Designing a nanobody against bacterial acyl carrier protein

An acidic protein surface is awkward to bind. Its carboxylates are well solvated, and a binder that covers them must compensate for the water it displaces. The target here, a bacterial acyl carrier protein, posed that problem on a largely helical face rich in glutamate and aspartate. All structures and binding outcomes below were predicted by computation, and none was measured.

Target sequence: MTTLSRDQVREMMGEVLAAQGKELPANDDAQLSEIGFRSLDFSELALRVEDELDTELNFDAPGLRSIETVGDVLTFIDQLQQAS

Starting nanobody: QVQLVESGGGPVEAGGSLRLSCAASGRTYSYIALAWFRQAPGKEREFLSVLKRILGTTSIADSVKGRFTMSRDPAKITVYLQMNGLKPEDTAVYYCAALRVSRGREPGSTEDYDDWGQGTQVTVSS

Numbering runs sequentially along each chain and follows no antibody scheme. Every edit was made in the nanobody, on the current lead, meaning the best design up to that point.

The first design changed arginine 53 to asparagine, isoleucine 54 to histidine and arginine 103 to tryptophan. In CDR2, Arg53 had formed a salt bridge with target Glu15, and Ile54 had rested against target Gln8, Met12 and Glu52; Arg103 in CDR3 had no stable partner. Predicted binding was weaker than that of the starting nanobody. No reliable pose emerged, and the edits could not be judged separately.

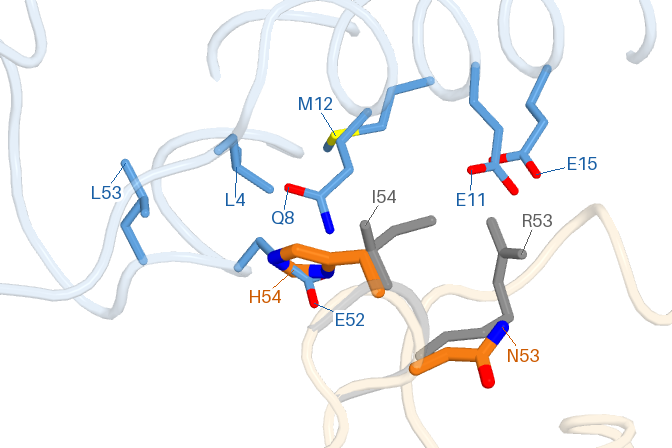
Edits to His54 and Asn53, overlaid on the earlier pose near target Met12, Glu15 and Glu52, with old side chains gray, new ones orange and target residues blue. The close-ups each come from a single predicted structure, whose polar contacts are dashed; only those that persist from model to model count as bonds in the text.

The next design changed only isoleucine 54 to threonine, at the same Gln8, Met12 and Glu52 patch of the target. Versus the start, it was predicted to be the stronger binder, and it became the current lead. Thr54 kept those contacts and the backbone hydrogen bond to target Glu52, and added target Leu4. A smaller, still branched side chain may have suited this partly polar patch.

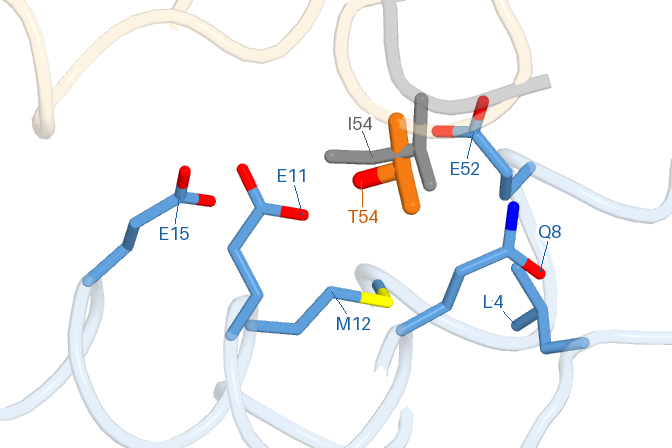
Isoleucine 54 to threonine, among target Leu4, Gln8, Met12 and Glu52.

Arginine 27 to leucine, tyrosine 29 to proline and glycine 56 to aspartate came together. Tyr29 in CDR1 had lain against target Glu15 and Ala18, with a backbone hydrogen bond to Arg48, while Arg27 and Gly56 grazed target Ala19 and Glu52 respectively. The combination was a setback for modelled binding. The pose changed and none of the new residues held a contact, plausibly in part because the tyrosine was gone.

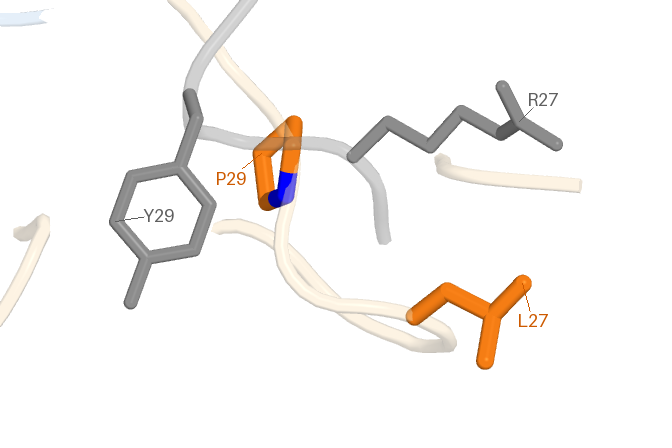
Edits to Pro29 and Leu27, with the old binder overlaid on the new pose.

Leucine 55 to phenylalanine altered a CDR2 residue that touched target Thr2, Leu4 and Glu52 and made a backbone hydrogen bond to that glutamate. The prediction classed it as strongly affinity-reducing. The complex had no dependable pose, suggesting that the ring fitted poorly where leucine had sat.

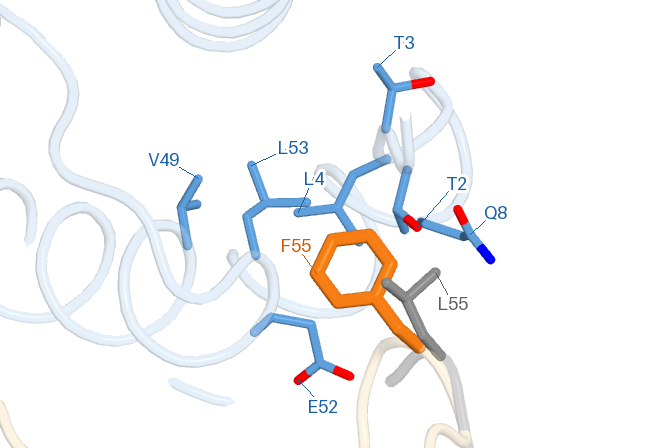
Leucine 55 to phenylalanine, overlaid on the earlier pose near target Thr2, Leu4 and Glu52.

Leucine 55 to phenylalanine was then combined with serine 102 to histidine and arginine 103 to lysine, at CDR3 positions that brushed target Asp51 and Leu47 respectively. Computed binding was far weaker than that of the current lead. No pose could be trusted, and since Phe55 alone had done likewise, little was learned about the other edits.

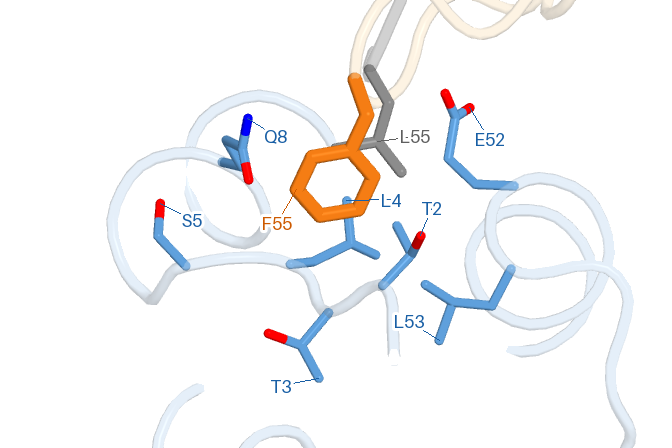
The Phe55 edit, overlaid on the earlier pose beside target Leu4, Gln8 and Glu52.

Leucine 55 to histidine put a different residue against target Thr2, Leu4 and Glu52. Versus the current lead, this was predicted to be a much weaker binder. It found no convincing pose, so the position may have needed an aliphatic shape that neither flat ring supplied.

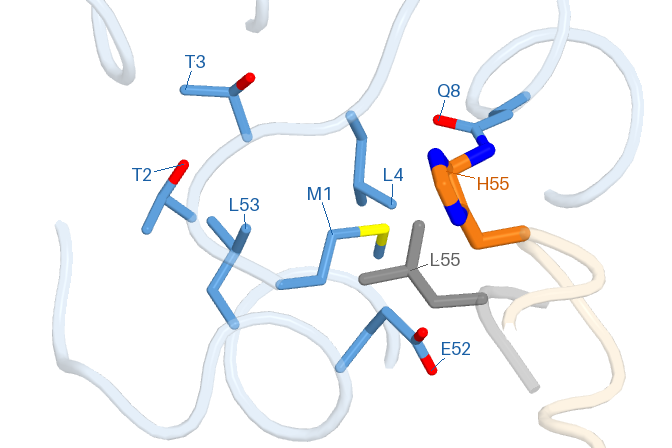
Leucine 55 to histidine, near target Thr2, Leu4 and Glu52.

Alanine 33 to glycine was paired with serine 102 to glycine. Ala33 had no lasting target contact, and Ser102 only skimmed target Asp51. The pair improved predicted binding and was carried forward. Gly102 made a backbone hydrogen bond to target Asp51, while Gly33 stayed out of contact. Binder Arg105 gained a salt bridge to target Glu56, and binder Ile32 and Val101 reached target Glu52 and Arg48 respectively. Either glycine, or both, may have let the loops settle closer.

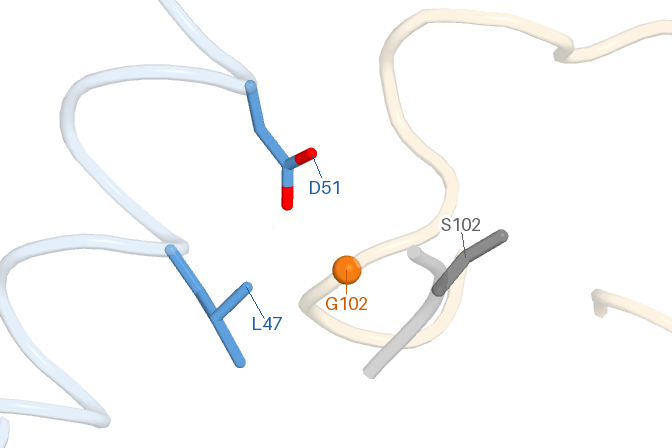
Serine 102 to glycine, beside target Leu47 and Asp51.

Leucine 55 to phenylalanine was tried on this new lead, where the leucine still met target Thr2, Leu4 and Glu52. It was classed as sharply reducing predicted affinity. Phe55 lay against target Leu4, Gln8, Met12 and Glu52, while binder Thr54 shifted toward target Glu11 and Glu15 and binder Ile32 lost contacts. The ring appeared to take its neighbor's place and disturb the wider fit.

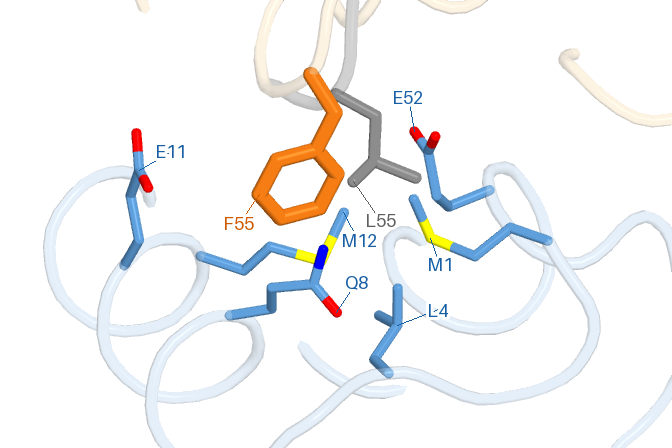
The Phe55 edit near target Leu4, Gln8 and Met12, with the old binder overlaid on the new pose.

Another design combined threonine 54 to lysine, leucine 55 to phenylalanine and arginine 100 to glycine. Thr54 and Leu55 had covered the patch around target Leu4 and Glu52, and Arg100 had grazed target Asp51. Its expected binding was far weaker than the current lead's. No reliable pose formed, and Phe55 alone could have accounted for the loss.

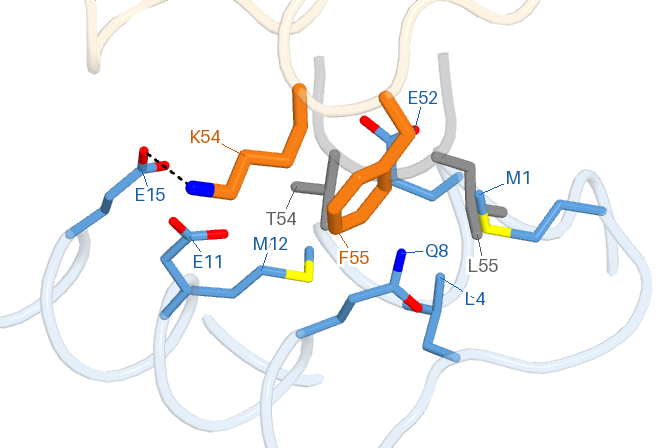
Edits to Lys54 and Phe55, near target Leu4, Met12 and Glu52.

Arginine 27 to threonine, tyrosine 29 to phenylalanine and arginine 105 to asparagine followed. Arg27 had brushed target Ala19, Tyr29 had met target Glu15, Ala18 and Arg48, and Arg105 had stretched along target Asp54, Thr55 and Glu56. Against the current lead, this was modelled as a far weaker binder. Phe29 kept similar contacts and Thr27 held none, while Asn105 only grazed target Asp54. Losing the salt bridge to target Glu56 probably contributed.

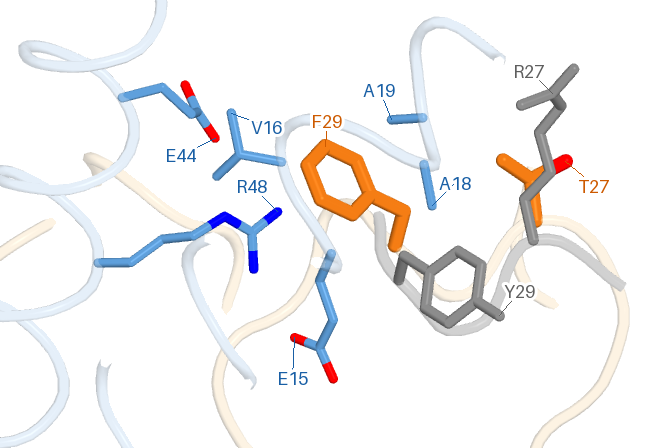
Edits to Phe29 and Thr27, near target Glu15, Ala19 and Arg48.

Arginine 103 to tyrosine replaced a residue in only glancing contact with target Asp51. The edit was a large setback for predicted binding. No dependable pose remained, which so slight a contact did not explain.

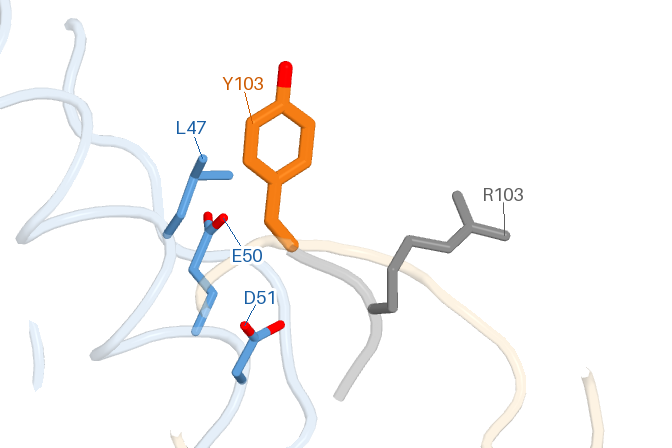
Arginine 103 to tyrosine, overlaid on the earlier pose near target Leu47, Glu50 and Asp51.

Glycine 104 to valine came with arginine 105 to isoleucine. Gly104 had made a backbone hydrogen bond to target Asp51, and Arg105 had paired with target Glu56. The computed classification was strongly affinity-reducing. The binder could not be placed reliably; branched hydrophobic residues may have both strained the loop and removed useful charge.

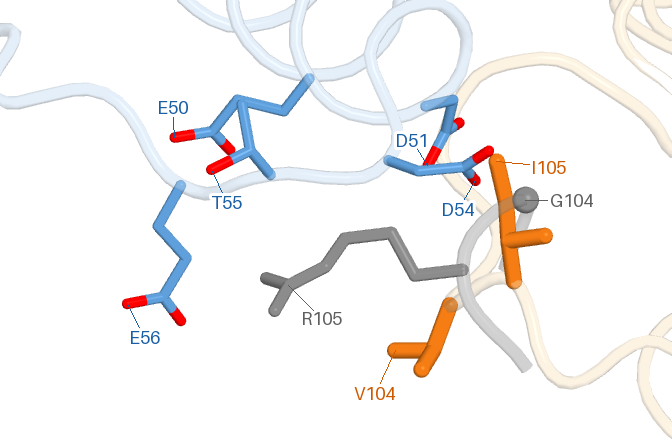
Edits to Val104 and Ile105, overlaid on the earlier pose near target Asp51 and Glu56.

Arginine 105 to phenylalanine changed only the residue lying along target Asp54, Thr55 and Glu56. Predicted binding was much weaker than that of the current lead. There was no convincing pose, probably because a neutral ring could not replace a cation among these carboxylates.

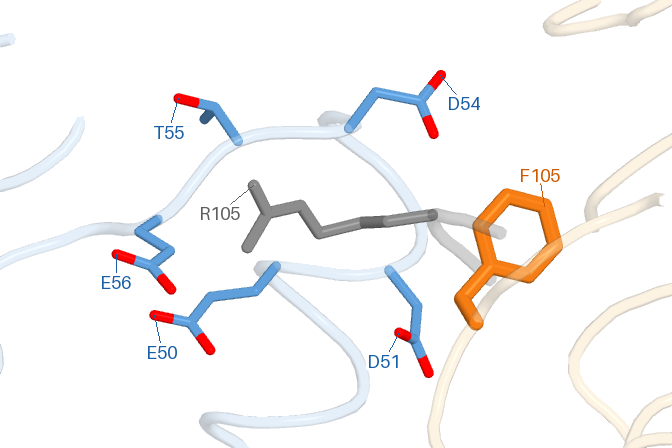
Arginine 105 to phenylalanine, overlaid on the earlier pose beside target Asp54, Thr55 and Glu56.

Isoleucine 32 to tyrosine enlarged a CDR1 residue resting on target Arg48, Asp51 and Glu52. Versus the current lead, it was expected to be the weaker binder. Tyr32 hydrogen-bonded to target Glu44 and Arg48, but binder Gly102 lost its bond to target Asp51. The new bonds apparently did not repay the poorer fit around that aspartate.

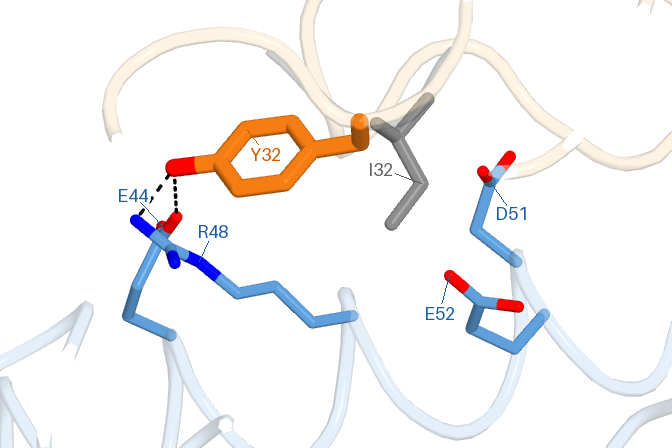
Isoleucine 32 to tyrosine, near target Glu44, Arg48 and Asp51.

Threonine 54 to aspartate altered a residue that touched target Leu4 and Met12 and hydrogen-bonded to target Gln8 and Glu52. It was a major setback for modelled binding. No trustworthy pose emerged, and repulsion from target Glu11, Glu15 and Glu52 was a likely cause.

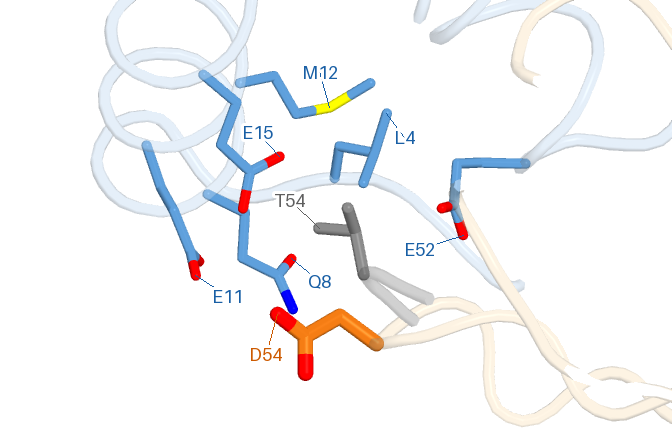
Threonine 54 to aspartate, overlaid on the earlier pose among target Glu11, Met12, Glu15 and Glu52.

Arginine 53 to lysine exchanged the cation paired with target Glu15, at a position also bonded through the backbone to target Glu52. The prediction classed it as affinity-enhancing, and it joined the current lead. Lys53 kept both interactions, though it sat near target Arg48. Binder Leu55 gained contact with target Leu53, while binder Lys52 lost its salt bridge to target Asp54. These mixed changes did not clearly explain the gain.

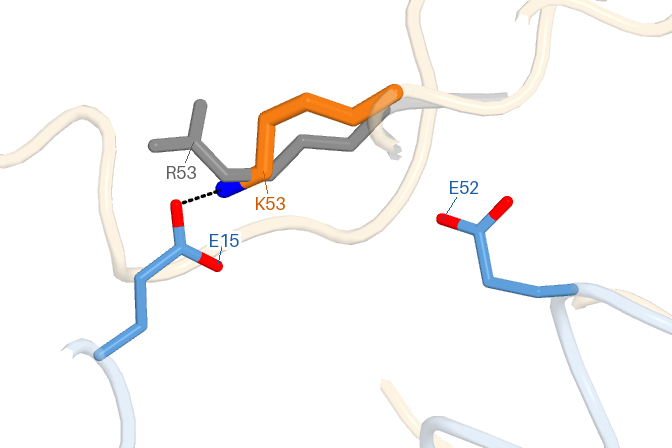
Arginine 53 to lysine, with target Glu15 and Glu52.

Isoleucine 32 to threonine, threonine 54 to isoleucine and glutamate 106 to arginine were made together. Ile32 had touched target Arg48 and Asp51, Thr54 had occupied the patch around target Met12, and Glu106 had no steady partner. Predicted binding was stronger than the current lead's, and all three edits were kept. Thr32 added a hydrogen bond to target Asp51, Ile54 reached target Glu11, and binder Lys52 and framework Lys76 formed salt bridges to target Asp54 and Glu11 respectively. Arg106 held no contact but may have improved overall charge complementarity. No single edit could be credited, including the restored isoleucine.

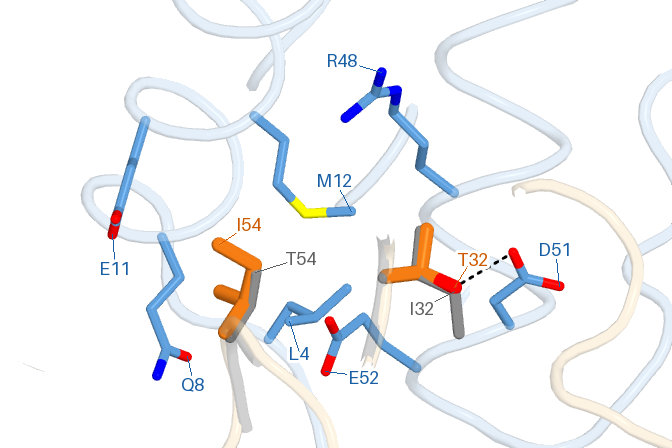
Edits to Ile54 and Thr32, near target Glu11, Met12, Arg48 and Asp51.

Lysine 52 to glycine removed a side chain that paired with target Asp54 and hydrogen-bonded to the backbone of target Asp51. Versus the current lead, this was computed to be a far weaker binder. No reliable pose survived, suggesting that the lysine had anchored CDR2.

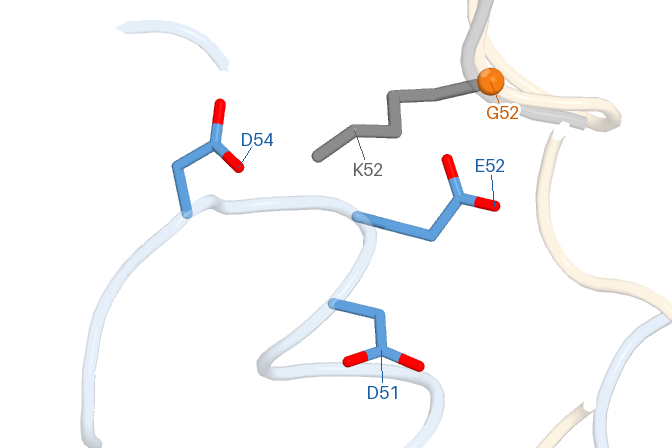
Lysine 52 to glycine, overlaid on the earlier pose near target Asp51, Glu52 and Asp54.

Arginine 105 to asparagine, this time alone, changed the contact with target Asp54, Thr55 and Glu56. It was a setback for predicted binding. Asn105 hydrogen-bonded to target Asp51 instead, and binder Lys53 and Arg103 lost backbone hydrogen bonds. The short, neutral amide presumably lacked the reach and charge to hold target Glu56.

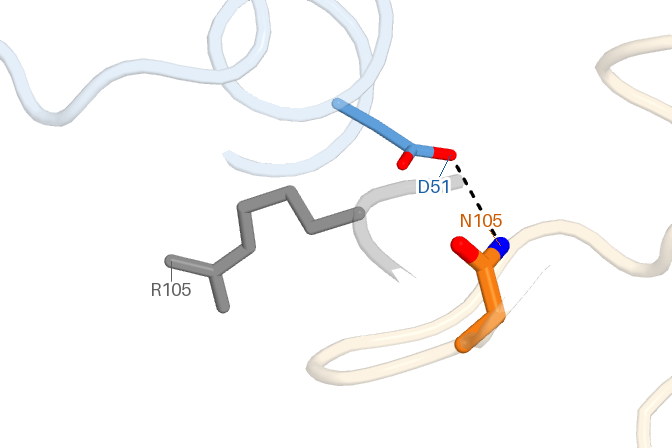
Arginine 105 to asparagine beside target Asp51, with the old binder overlaid on the new pose.

The best design overall carried Thr32, Gly33, Lys53, Gly102 and Arg106, with position 54 back at its original isoleucine. It was predicted to bind far better than the start, with a confidently modelled interface.

Final nanobody: QVQLVESGGGPVEAGGSLRLSCAASGRTYSYTGLAWFRQAPGKEREFLSVLKKILGTTSIADSVKGRFTMSRDPAKITVYLQMNGLKPEDTAVYYCAALRVGRGRRPGSTEDYDDWGQGTQVTVSS

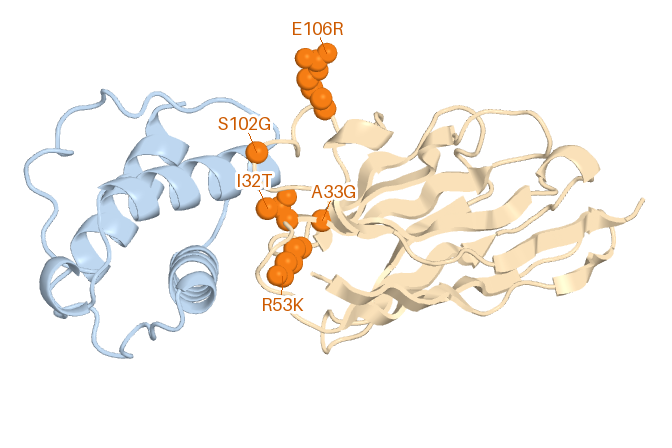
The final complex, with the target pale blue, the binder pale orange and side chains that differ from the start as orange spheres.

Taken together, the predictions favored a binder that surrounded a small aliphatic contact with positive charge. Binder Lys52, Lys53, Lys76 and Arg105 paired with target Asp54, Glu15, Glu11 and Glu56 respectively, and single edits supported lysine at 52 and 53 and arginine at 105. The patch around target Leu4 and Met12 favored leucine at binder position 55 and a compact, branched threonine or isoleucine at 54. Target Asp51 was held by a small polar residue at binder position 32 and the backbone of Gly102, Arg103 and Gly104, while binder Tyr29 and Val101 lay against the helices. The predictions disfavored rings at binder positions 32, 55, 103 and 105, negative charge at 54, and loss of the cations at 52 and 105.